Mutating an antibody Fv against an ArnR1-like protein

The target was the ArnR1-like winged helix-turn-helix domain-containing protein from Methanobrevibacter.

Target sequence: MDKETIDAISYVQMSKYRMKVLIDLKEGLKIPSIIAESTGIRINHVSRTLKELKEKQLIIVLNPEKTQGRLYQITDLGKEVLKYIK

Starting Fv, with VH and VL each numbered sequentially: VH: QVQLQQSGPRLVRPSQTLSLTCAISGDSVSSNRSAWSWIRQSPSRGLEWLGRTYYSLWRYDDYAVSVKSRITVNPDTSRNQFTLQLNSVTPEDTALYYCARARPRPNSPHLPFDYWGQGTLVTVSS VL: QSALTQPASVSGSPGQSITISCTGTSSDIGGYDLVSWYQQHPDKAPKVLLYEVSKRPSGVSSRFSGSKSGNTASLTISGLQAEDQADYHCSSVAKDKGYVFGGGTKLTVL

Structure prediction before any mutation:
Amino acid sequence: MDKETIDAISYVQMSKYRMKVLIDLKEGLKIPSIIAESTGIRINHVSRTLKELKEKQLIIVLNPEKTQGRLYQITDLGKEVLKYIK
Amino acid sequence: QVQLQQSGPRLVRPSQTLSLTCAISGDSVSSNRSAWSWIRQSPSRGLEWLGRTYYSLWRYDDYAVSVKSRITVNPDTSRNQFTLQLNSVTPEDTALYYCARARPRPNSPHLPFDYWGQGTLVTVSS
Amino acid sequence: QSALTQPASVSGSPGQSITISCTGTSSDIGGYDLVSWYQQHPDKAPKVLLYEVSKRPSGVSSRFSGSKSGNTASLTISGLQAEDQADYHCSSVAKDKGYVFGGGTKLTVL
């Protein structure tokens, strides 16, 4: 397991919001309002958490040209990180 | 390997609905990794993206502004295919129609069209 | 008309390098690094050559390279070969519009 993956595991484990949002996106691609509904996290916290996860390449946006209704999907790194999170 | 096989009529009359089907092998229309698009090509406008569908737990559709009021792209998980419906066609809708897959690269938001159907030439004429 | 502007045709001799331009706006090429290039031979579907401006998929020759400056993307083909004779299309995402394409460029190898 490389250093990037180890650092990402720690980064996700440091925040309940990062853990919940990343786990939620394992189900499939979602827009922020659906993530908020399924996690119970307020939309402004979901938006900040998505930015944090995207900056670490744990998720991607499939329609980055859209200003509304952005679709988020877990990356291969994000899936790898989830293997080590309980 | 992935193959996209198109079918549908070659001639459609003005004001009718154009319907095309794209059958998928080597992938799933319900894959959470792939987007499924229709693209057409004409001498006057070149290649033109019409719309896409993502189908996983939730269905997400996105259409080009120029056709948004007339277009539907429908996934069909039971037959592993997706369809184009374009309502109220005019002769300006005459084109070579392609279905295409786009898949995100790992850690990249770019979705290039990596597999294309064989193309279906549709003529809209009386 | 097409949203991105390409020259209608370019030509070159075997072994030369040629460049095809693709010009858009700050709302497409200038706003994102998500330009792709497609090669299309007669009666065939397009085939992706480049994505993310300059990245090559597996199996695409290193003779194909890409770059971007401002609102203009460029495809360069070095060591021109007869089989490079084809139509070339650029594409980009465009703000709130999905994908847009150039009008295409016919490359003739003399």
């Amino acid at each position: 397991m490389d250093k990037e993956t180890i650092d990402a595991i720690s980064y996700v484990q440091m925040s309940k919001y990062r853990m919940k949002v990343l786990i939620d996106l394992k189900e499939g691609l979602k827009i922020p309002s659906i993530i908020a509904e399924s996690t119970g996290i307020r939309i402004n916290h979901v938006s900040r958490t998505l930015k944090e996860l995207k900056e670490k390449q744990l998720i991607i946006v499939l329609n980055p040209e859209k200003t509304q209704g952005r679709l988020y999907q877990i990356t291969d790194l994000g899936k790898e990180v989830l293997k080590y999170i309980k | 390997q992935v193959q996209l096989q198109q079918s549908g009529p070659r001639l459609v009359r003005p004001s009718q609905t154009l319907s095309l089907t794209c059958a998928i092998s080597g992938d799933s229309v319900s894959s959470n990794r792939s987007a499924w698009s229709w693209i057409r090509q004409s001498p006057s406008r070149g290649l033109e993206w019409l719309g896409r569908t993502y189908y996983s737990l939730w269905r997400y559709d996105d259409y080009a502004v120029s056709v948004k009021s007339r277009i539907t792209v429908n996934p069909d998980t039971s037959r592993n295919q997706f369809t184009l419906q374009l309502n109220s066609v005019t002769p300006e809708d005459t084109a070579l129609y392609y279905c295409a897959r786009a898949r995100p690269r790992p850690n990249s938001p770019h979705l290039p069209f990596d597999y294309w159907g064989q193309g279906t030439l549709v003529t809209v004429s009386s | 008309q097409s949203a991105l502007t390409q020259p209608a045709s370019v030509s070159g001799s075997p072994g030369q390098s040629i460049t095809i331009s693709c010009t858009g706006t700050s709302s497409d090429i200038g706003g994102y690094d998500l330009v792709s290039w497609y090669q299309q031979h007669p009666d065939k579907a397009p085939k992706v050559l480049l994505y993310e401006v300059s990245k090559r998929p597996s199996g695409v020759s290193s003779r194909f390279s890409g770059s971007k400056s401002g609102n203009t993307a460029s495809l360069t083909i070095s060591g021109l070969q007869a089989e490079d004779q084809a139509d070339y299309h650029c594409s980009s995402v465009a703000k709130d519009k999905g994908y847009v394409f150039g009008g295409g460029t016919k490359l003739t190898v003399l």

Every structure and binding outcome here came from computational prediction, not from measurement.

1. In two words, the prediction for VH P112Y was "far worse" than the starting design, which served as the reference. Pro112, in CDR-H3, had no consistent contact with the target, and the tyrosine candidate could not be placed reliably. The contacts did not explain the loss.

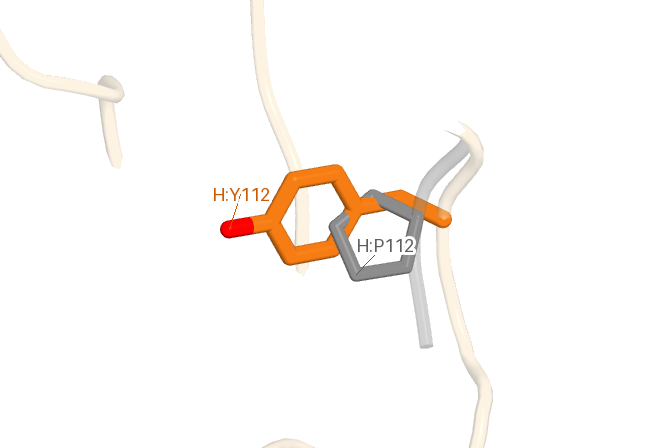
VH P112Y overlaid on the reference pose, with the old side chain gray and the new one orange; target residues, blue in these close-ups, are too distant to appear. Dashes in these pictures mark polar contacts in a single prediction; the discussion ignores those that don't recur across predictions.

2. According to the prediction, the VL K97W candidate bound far worse than the reference. Lys97 in CDR-L3 had no lasting partner on the target, yet tryptophan left the binding mode uncertain. The bulky indole may have crowded the neighboring target loop.

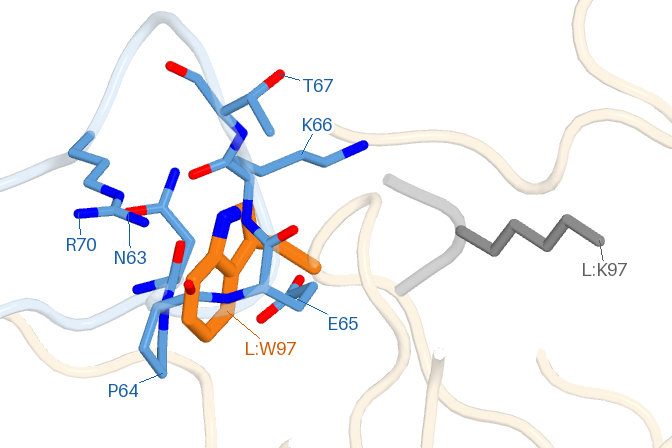
VL K97W overlaid on the reference pose, beside target Asn63 to Thr67 and Arg70.

3. Introducing VL G98H sharply lowered the predicted affinity. Gly98 in CDR-L3 only grazed target Glu65, and with histidine no dependable complex emerged. The loop may have needed glycine's small size or backbone freedom.

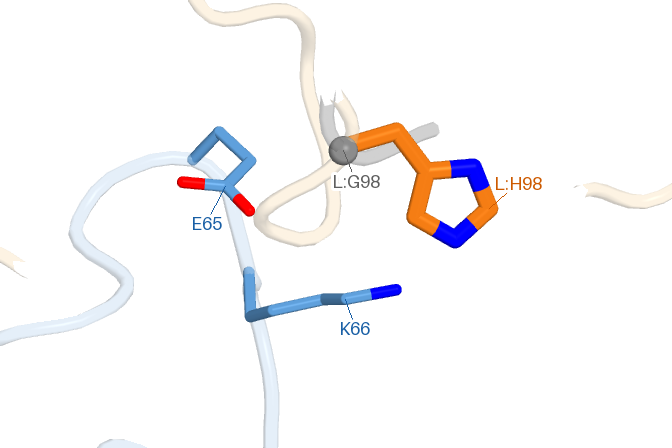
VL G98H overlaid on the reference pose, near target Glu65 and Lys66.

4. Binding was modelled for VL L34D, and the mutation hurt it. Leu34 in CDR-L1 lightly brushed target Pro64, while the aspartate candidate's placement was uncertain. A carboxylate was probably a poor neighbor for the nonpolar proline ring.

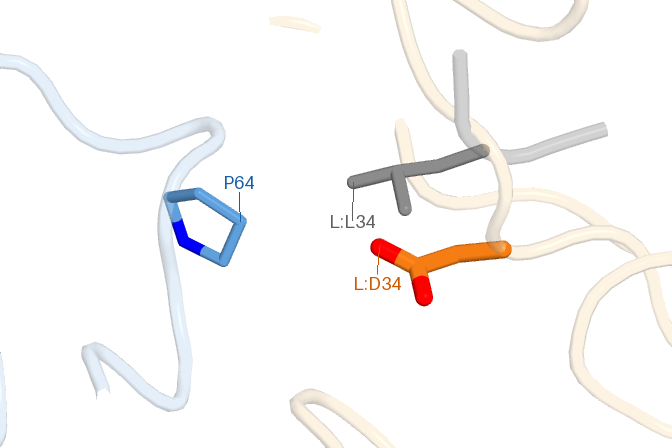
VL L34D beside target Pro64.

5. For VH R33N, VH S108W and VL D96L together, the computed call was greatly weakened binding. VH Arg33 in CDR-H1 had formed a salt bridge with target Asp76, though close to the like charge of target Lys79. VH Ser108 in CDR-H3 had skimmed target Ile60. VL Asp96 in CDR-L3 had shared a main-chain hydrogen bond with target Glu65 and rested against target Thr67, hydrogen-bonding to its backbone and side chain. The candidate gave no trustworthy complex. Leucine could not supply aspartate's side-chain hydrogen bonds, but no single mutation could be blamed.

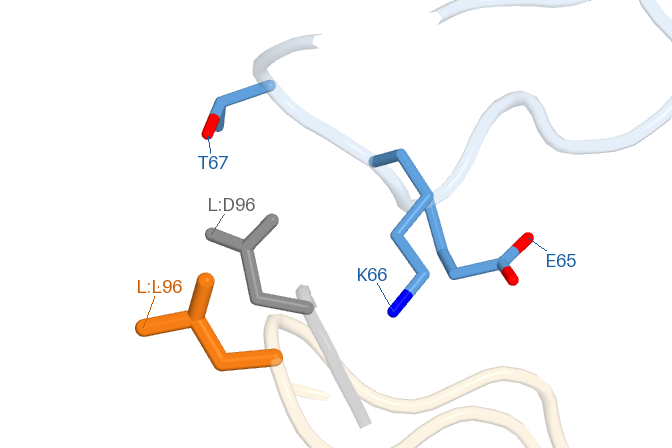
VL D96L overlaid on the reference pose, with target Glu65, Lys66 and Thr67.

6. Next came VH R59Q, which raised the predicted affinity relative to the reference. Neither arginine nor glutamine at this CDR-H2 position engaged the target consistently. Elsewhere, VH Arg33 lost both its salt bridge to target Asp76 and its proximity to target Lys79, and VH Pro104 came off target Ile60. These changes did not clearly explain the gain. The candidate became the reference.

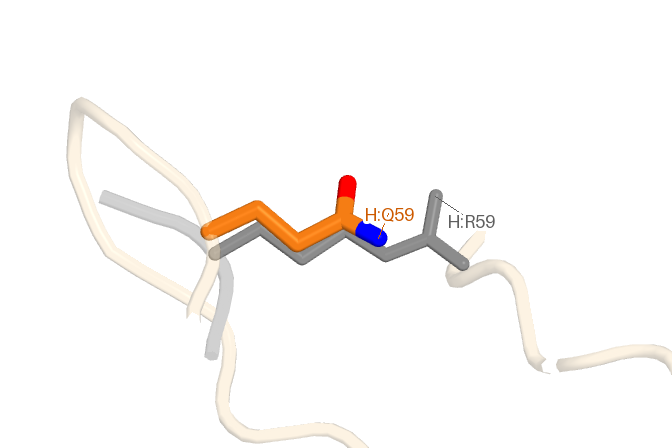
VH R59Q, with no target residue near enough to show.

7. The prediction for VL V93L could be summed up as "much worse." Val93 in CDR-L3 had nestled against target Glu65, and with leucine the Fv found no reliable position. The site seemed to suit a compact, beta-branched side chain.

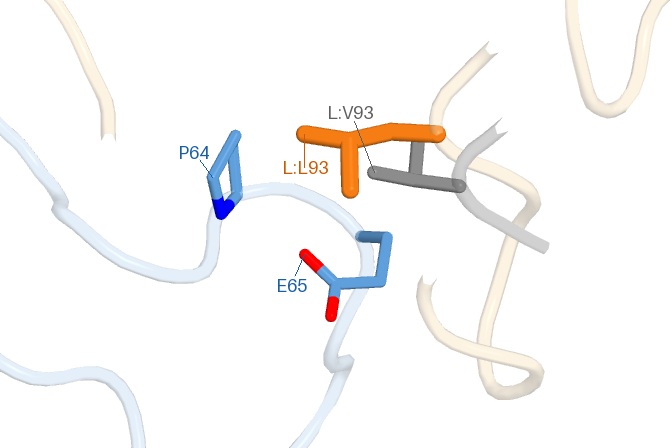
VL V93L next to target Pro64 and Glu65.

8. By the prediction, VH R103K bound about as well as the reference. Neither residue at this CDR-H3 position held on to the target, and the swap kept the positive charge, which may explain the tolerance. VH Arg33 again approached target Lys79, and VL Lys95 slipped off target Thr67. The mutation was not kept.

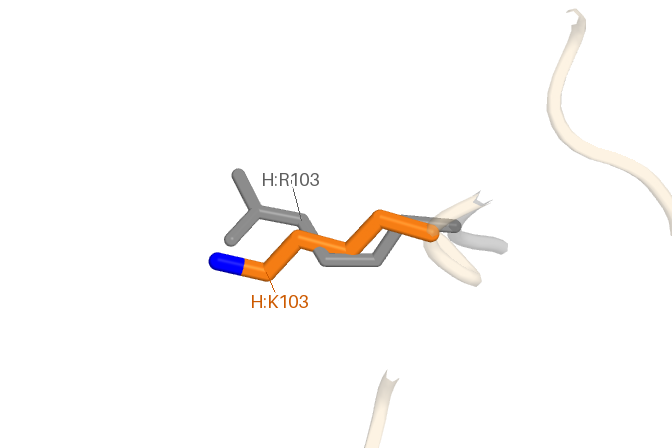
VH R103K, with the reference overlaid on the candidate's pose and no target residue in range.

9. Putting VH N107M into the binder greatly reduced its expected affinity. Asn107 in CDR-H3 had made glancing contact with target Ile60, Thr75, Asp76 and Leu77. The methionine complex was too uncertain to interpret, though a long nonpolar side chain may have fitted this partly polar patch badly.

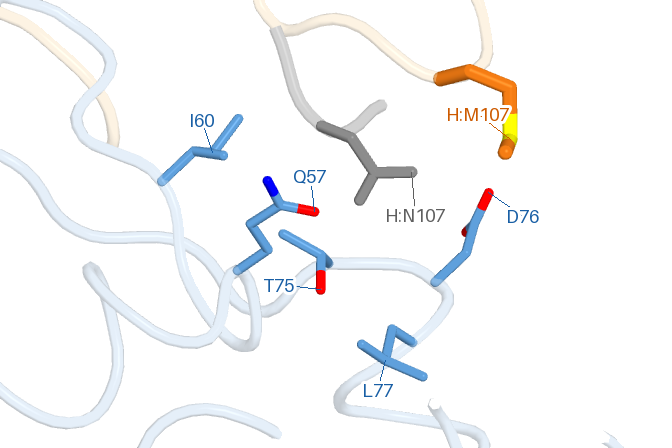
VH N107M overlaid on the reference pose, among target Gln57, Ile60, Thr75, Asp76 and Leu77.

10. When VL V93Y was evaluated, predicted binding suffered badly. Valine's contact with target Glu65 gave way to an unresolved binding mode. Both leucine and tyrosine had now done poorly here, suggesting that there was little room for anything larger than valine.

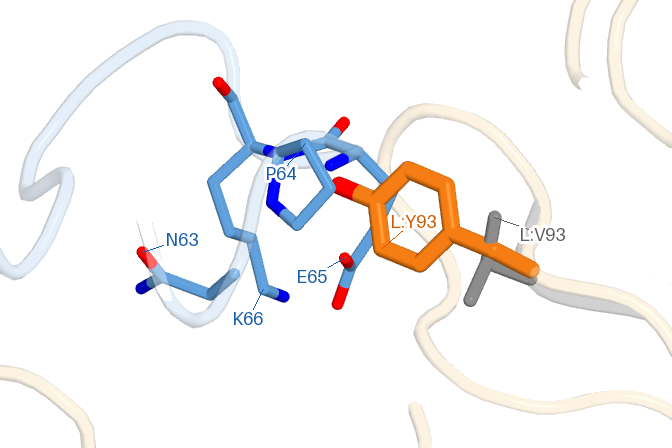
VL V93Y overlaid on the reference pose, facing target Asn63 to Lys66.

11. For VH P109Y, the computed verdict was much weaker binding. Pro109 in CDR-H3 had just reached target Val61, whereas tyrosine hydrogen-bonded to target Gln57 and lay against it and Ile60. VH Leu57 gained contact with target Leu29 and Leu71, as did VL Leu34 with target Pro64, while VH Trp58 left target Lys30. The added contacts did not account for the decline; perhaps proline had been holding the loop in a useful shape.

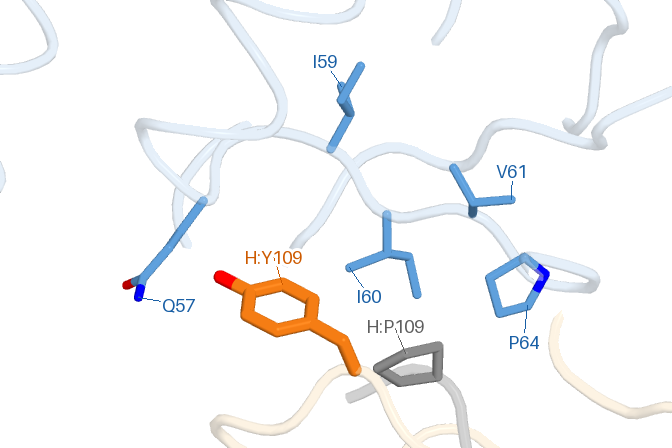
VH P109Y with target Gln57, Ile59, Ile60, Val61 and Pro64.

12. With VL G98Q, the expected affinity fell far below that of the reference. Glycine had lain just within reach of target Glu65, and glutamine, like histidine, yielded no credible complex. The same result from a flexible side chain strengthened the inference that this CDR-L3 position needed glycine.

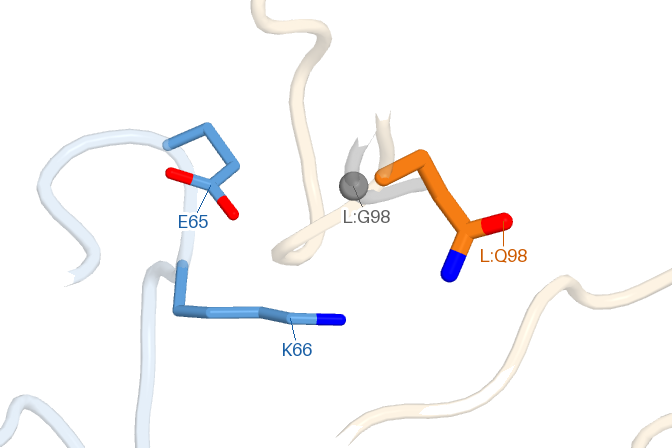
VL G98Q overlaid on the reference pose, near target Glu65 and Lys66.

13. In a word, the prediction for VH N107P was "worse." Proline leaned on target Gln57 in place of asparagine's faint contacts with target Ile60 and Thr75 to Leu77. VH Pro104 and Leu111 also picked up packing against target Ile60 and Leu62, respectively. Like methionine, proline lacked a side-chain amide, so polarity may have mattered more than the extra packing.

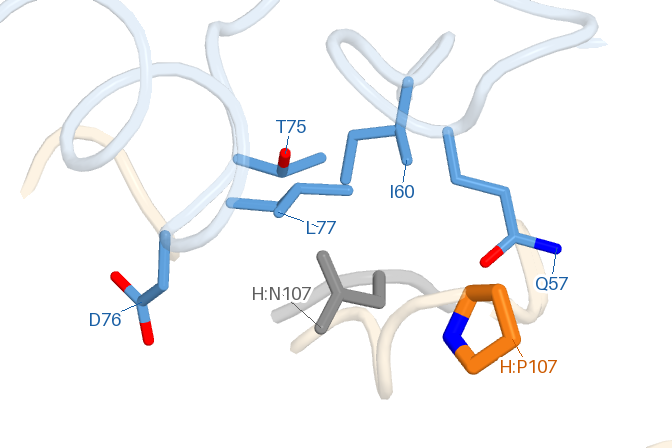
VH N107P among target Gln57, Ile60, Thr75, Asp76 and Leu77.

14. The VL Y32F candidate was predicted to bind less well than the reference. Both rings at this CDR-L1 position rested on target Glu65, so the contacts did not distinguish them. The tyrosine hydroxyl may have suited the charged surroundings, although no hydrogen bond was seen.

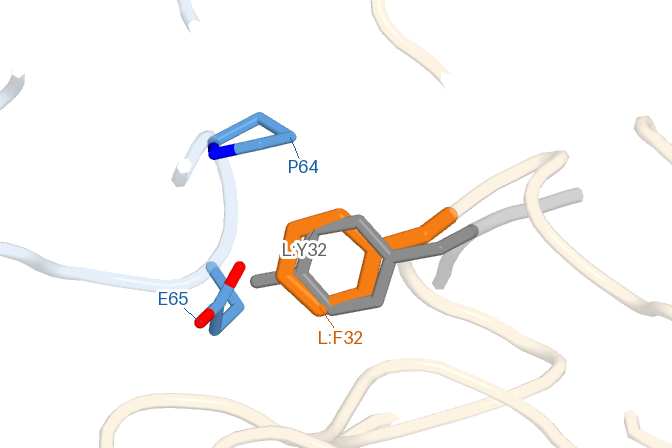
VL Y32F beside target Pro64 and Glu65.

15. Introducing VL K95H cut the modelled affinity steeply. Lys95 in CDR-L3 had lain along target Thr67, and the histidine candidate could not be positioned with any certainty. That contact had vanished harmlessly in candidate 8, so the trouble may have lain in accommodating the ring or losing the charge.

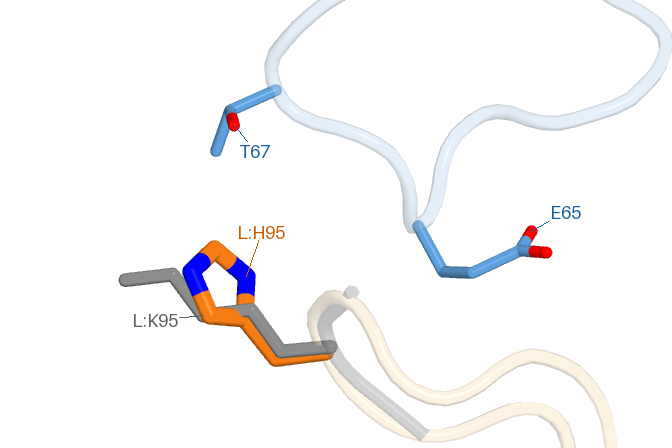
VL K95H near target Glu65 and Thr67.

16. Binding was computed for VH A35F, and the mutation helped it. Ala35 in CDR-H1 had made no stable contact, but phenylalanine reached target Leu29, Leu62 and Leu71. VH Tyr54 gave up target Leu62 and Leu71 and, along with VH Trp58, gained a hydrogen bond to the backbone of target Leu29. VH Asn32 bonded to the backbone of target Glu27, while VH Arg52 lost its salt bridge to target Glu65. Covering the leucines with an aromatic ring plausibly outweighed the losses. This candidate became the reference.

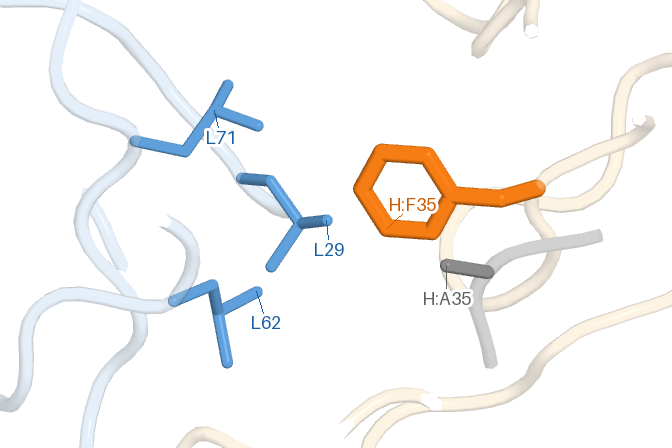
VH A35F with target Leu29, Leu62 and Leu71.

17. For VH W58F, P104A and P112Y together, the predicted call was improved binding. In CDR-H2, Phe58 kept tryptophan's packing against target Leu29, Lys30, Ile31, Ile34 and Leu71, but not its hydrogen bond to the Leu29 backbone. In CDR-H3, Ala104 only brushed target Leu29, Leu62 and Gln73, where proline had pressed on the latter two, and Tyr112 made no persistent contact.

VH Arg52 regained its salt bridge to target Glu65, the VH Arg105 backbone hydrogen-bonded to target Gln73, and VH Leu111 settled on target Leu62. VH Asn32 and Tyr54 lost their hydrogen bonds to the target backbone. No single mutation could be credited, but P112Y, damaging in candidate 1, was at least tolerated in this setting. All three were kept.

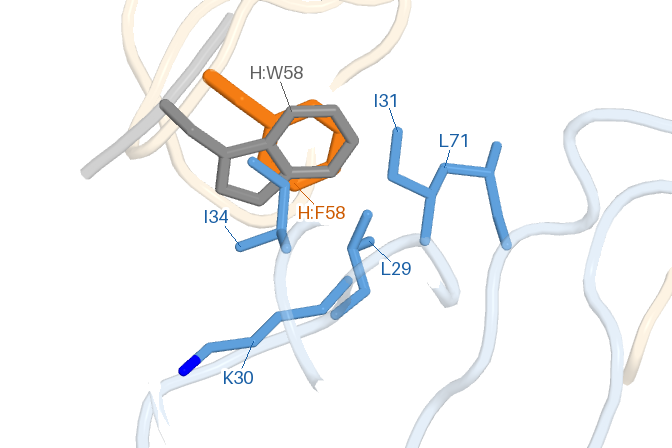
VH W58F with target Leu29, Lys30, Ile31, Ile34 and Leu71.

Candidate 17 was the best design overall, carrying VH A35F, W58F, R59Q, P104A and P112Y with VL unchanged. It was predicted to bind far better than the starting Fv, and its interface was modelled with confidence.

Final sequence: VH: QVQLQQSGPRLVRPSQTLSLTCAISGDSVSSNRSFWSWIRQSPSRGLEWLGRTYYSLFQYDDYAVSVKSRITVNPDTSRNQFTLQLNSVTPEDTALYYCARARARPNSPHLYFDYWGQGTLVTVSS VL: QSALTQPASVSGSPGQSITISCTGTSSDIGGYDLVSWYQQHPDKAPKVLLYEVSKRPSGVSSRFSGSKSGNTASLTISGLQAEDQADYHCSSVAKDKGYVFGGGTKLTVL

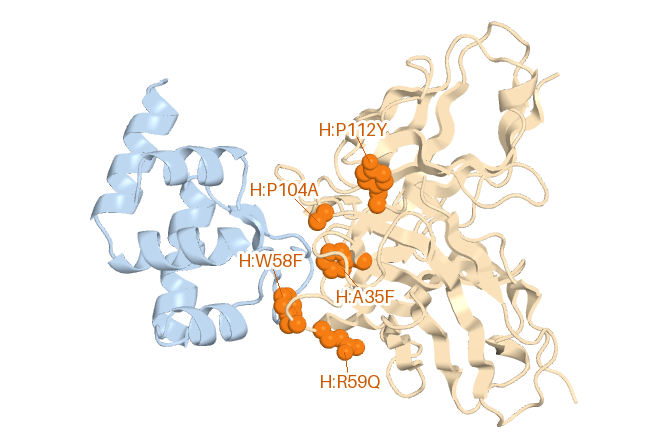
The final complex, with the target pale blue, the Fv pale orange and the mutated side chains as orange spheres.

The predictions favored aromatic cover for the target's hydrophobic patch around Leu29, Ile31, Ile34 and Leu71, supplied by VH Phe35, Tyr54, Phe58 and Tyr60, with aliphatic VH Leu111 on target Leu62. Along the target loop from Asn63 to Thr67, they favored complementary charges and hydrogen bonds: VH Arg52 with Glu65, VH Asp62 with Lys66, VH Tyr60 with Asn63, and VL Asp96 with Thr67 and the Glu65 backbone. VL Tyr32, Leu34 and compact Val93 packed against the same loop. In CDR-H3, small, polar Asn107 ended up hydrogen-bonded to target Asp76, while the Arg105 backbone held target Gln73.

The predictions disfavored larger side chains at VL 93 and 98, rings at VL 95 and 97, an acid at VL 34 and loss of the VL Tyr32 hydroxyl. They also went against nonpolar replacements for VH Asn107 and tyrosine in place of VH Pro109, even when these brought new contacts.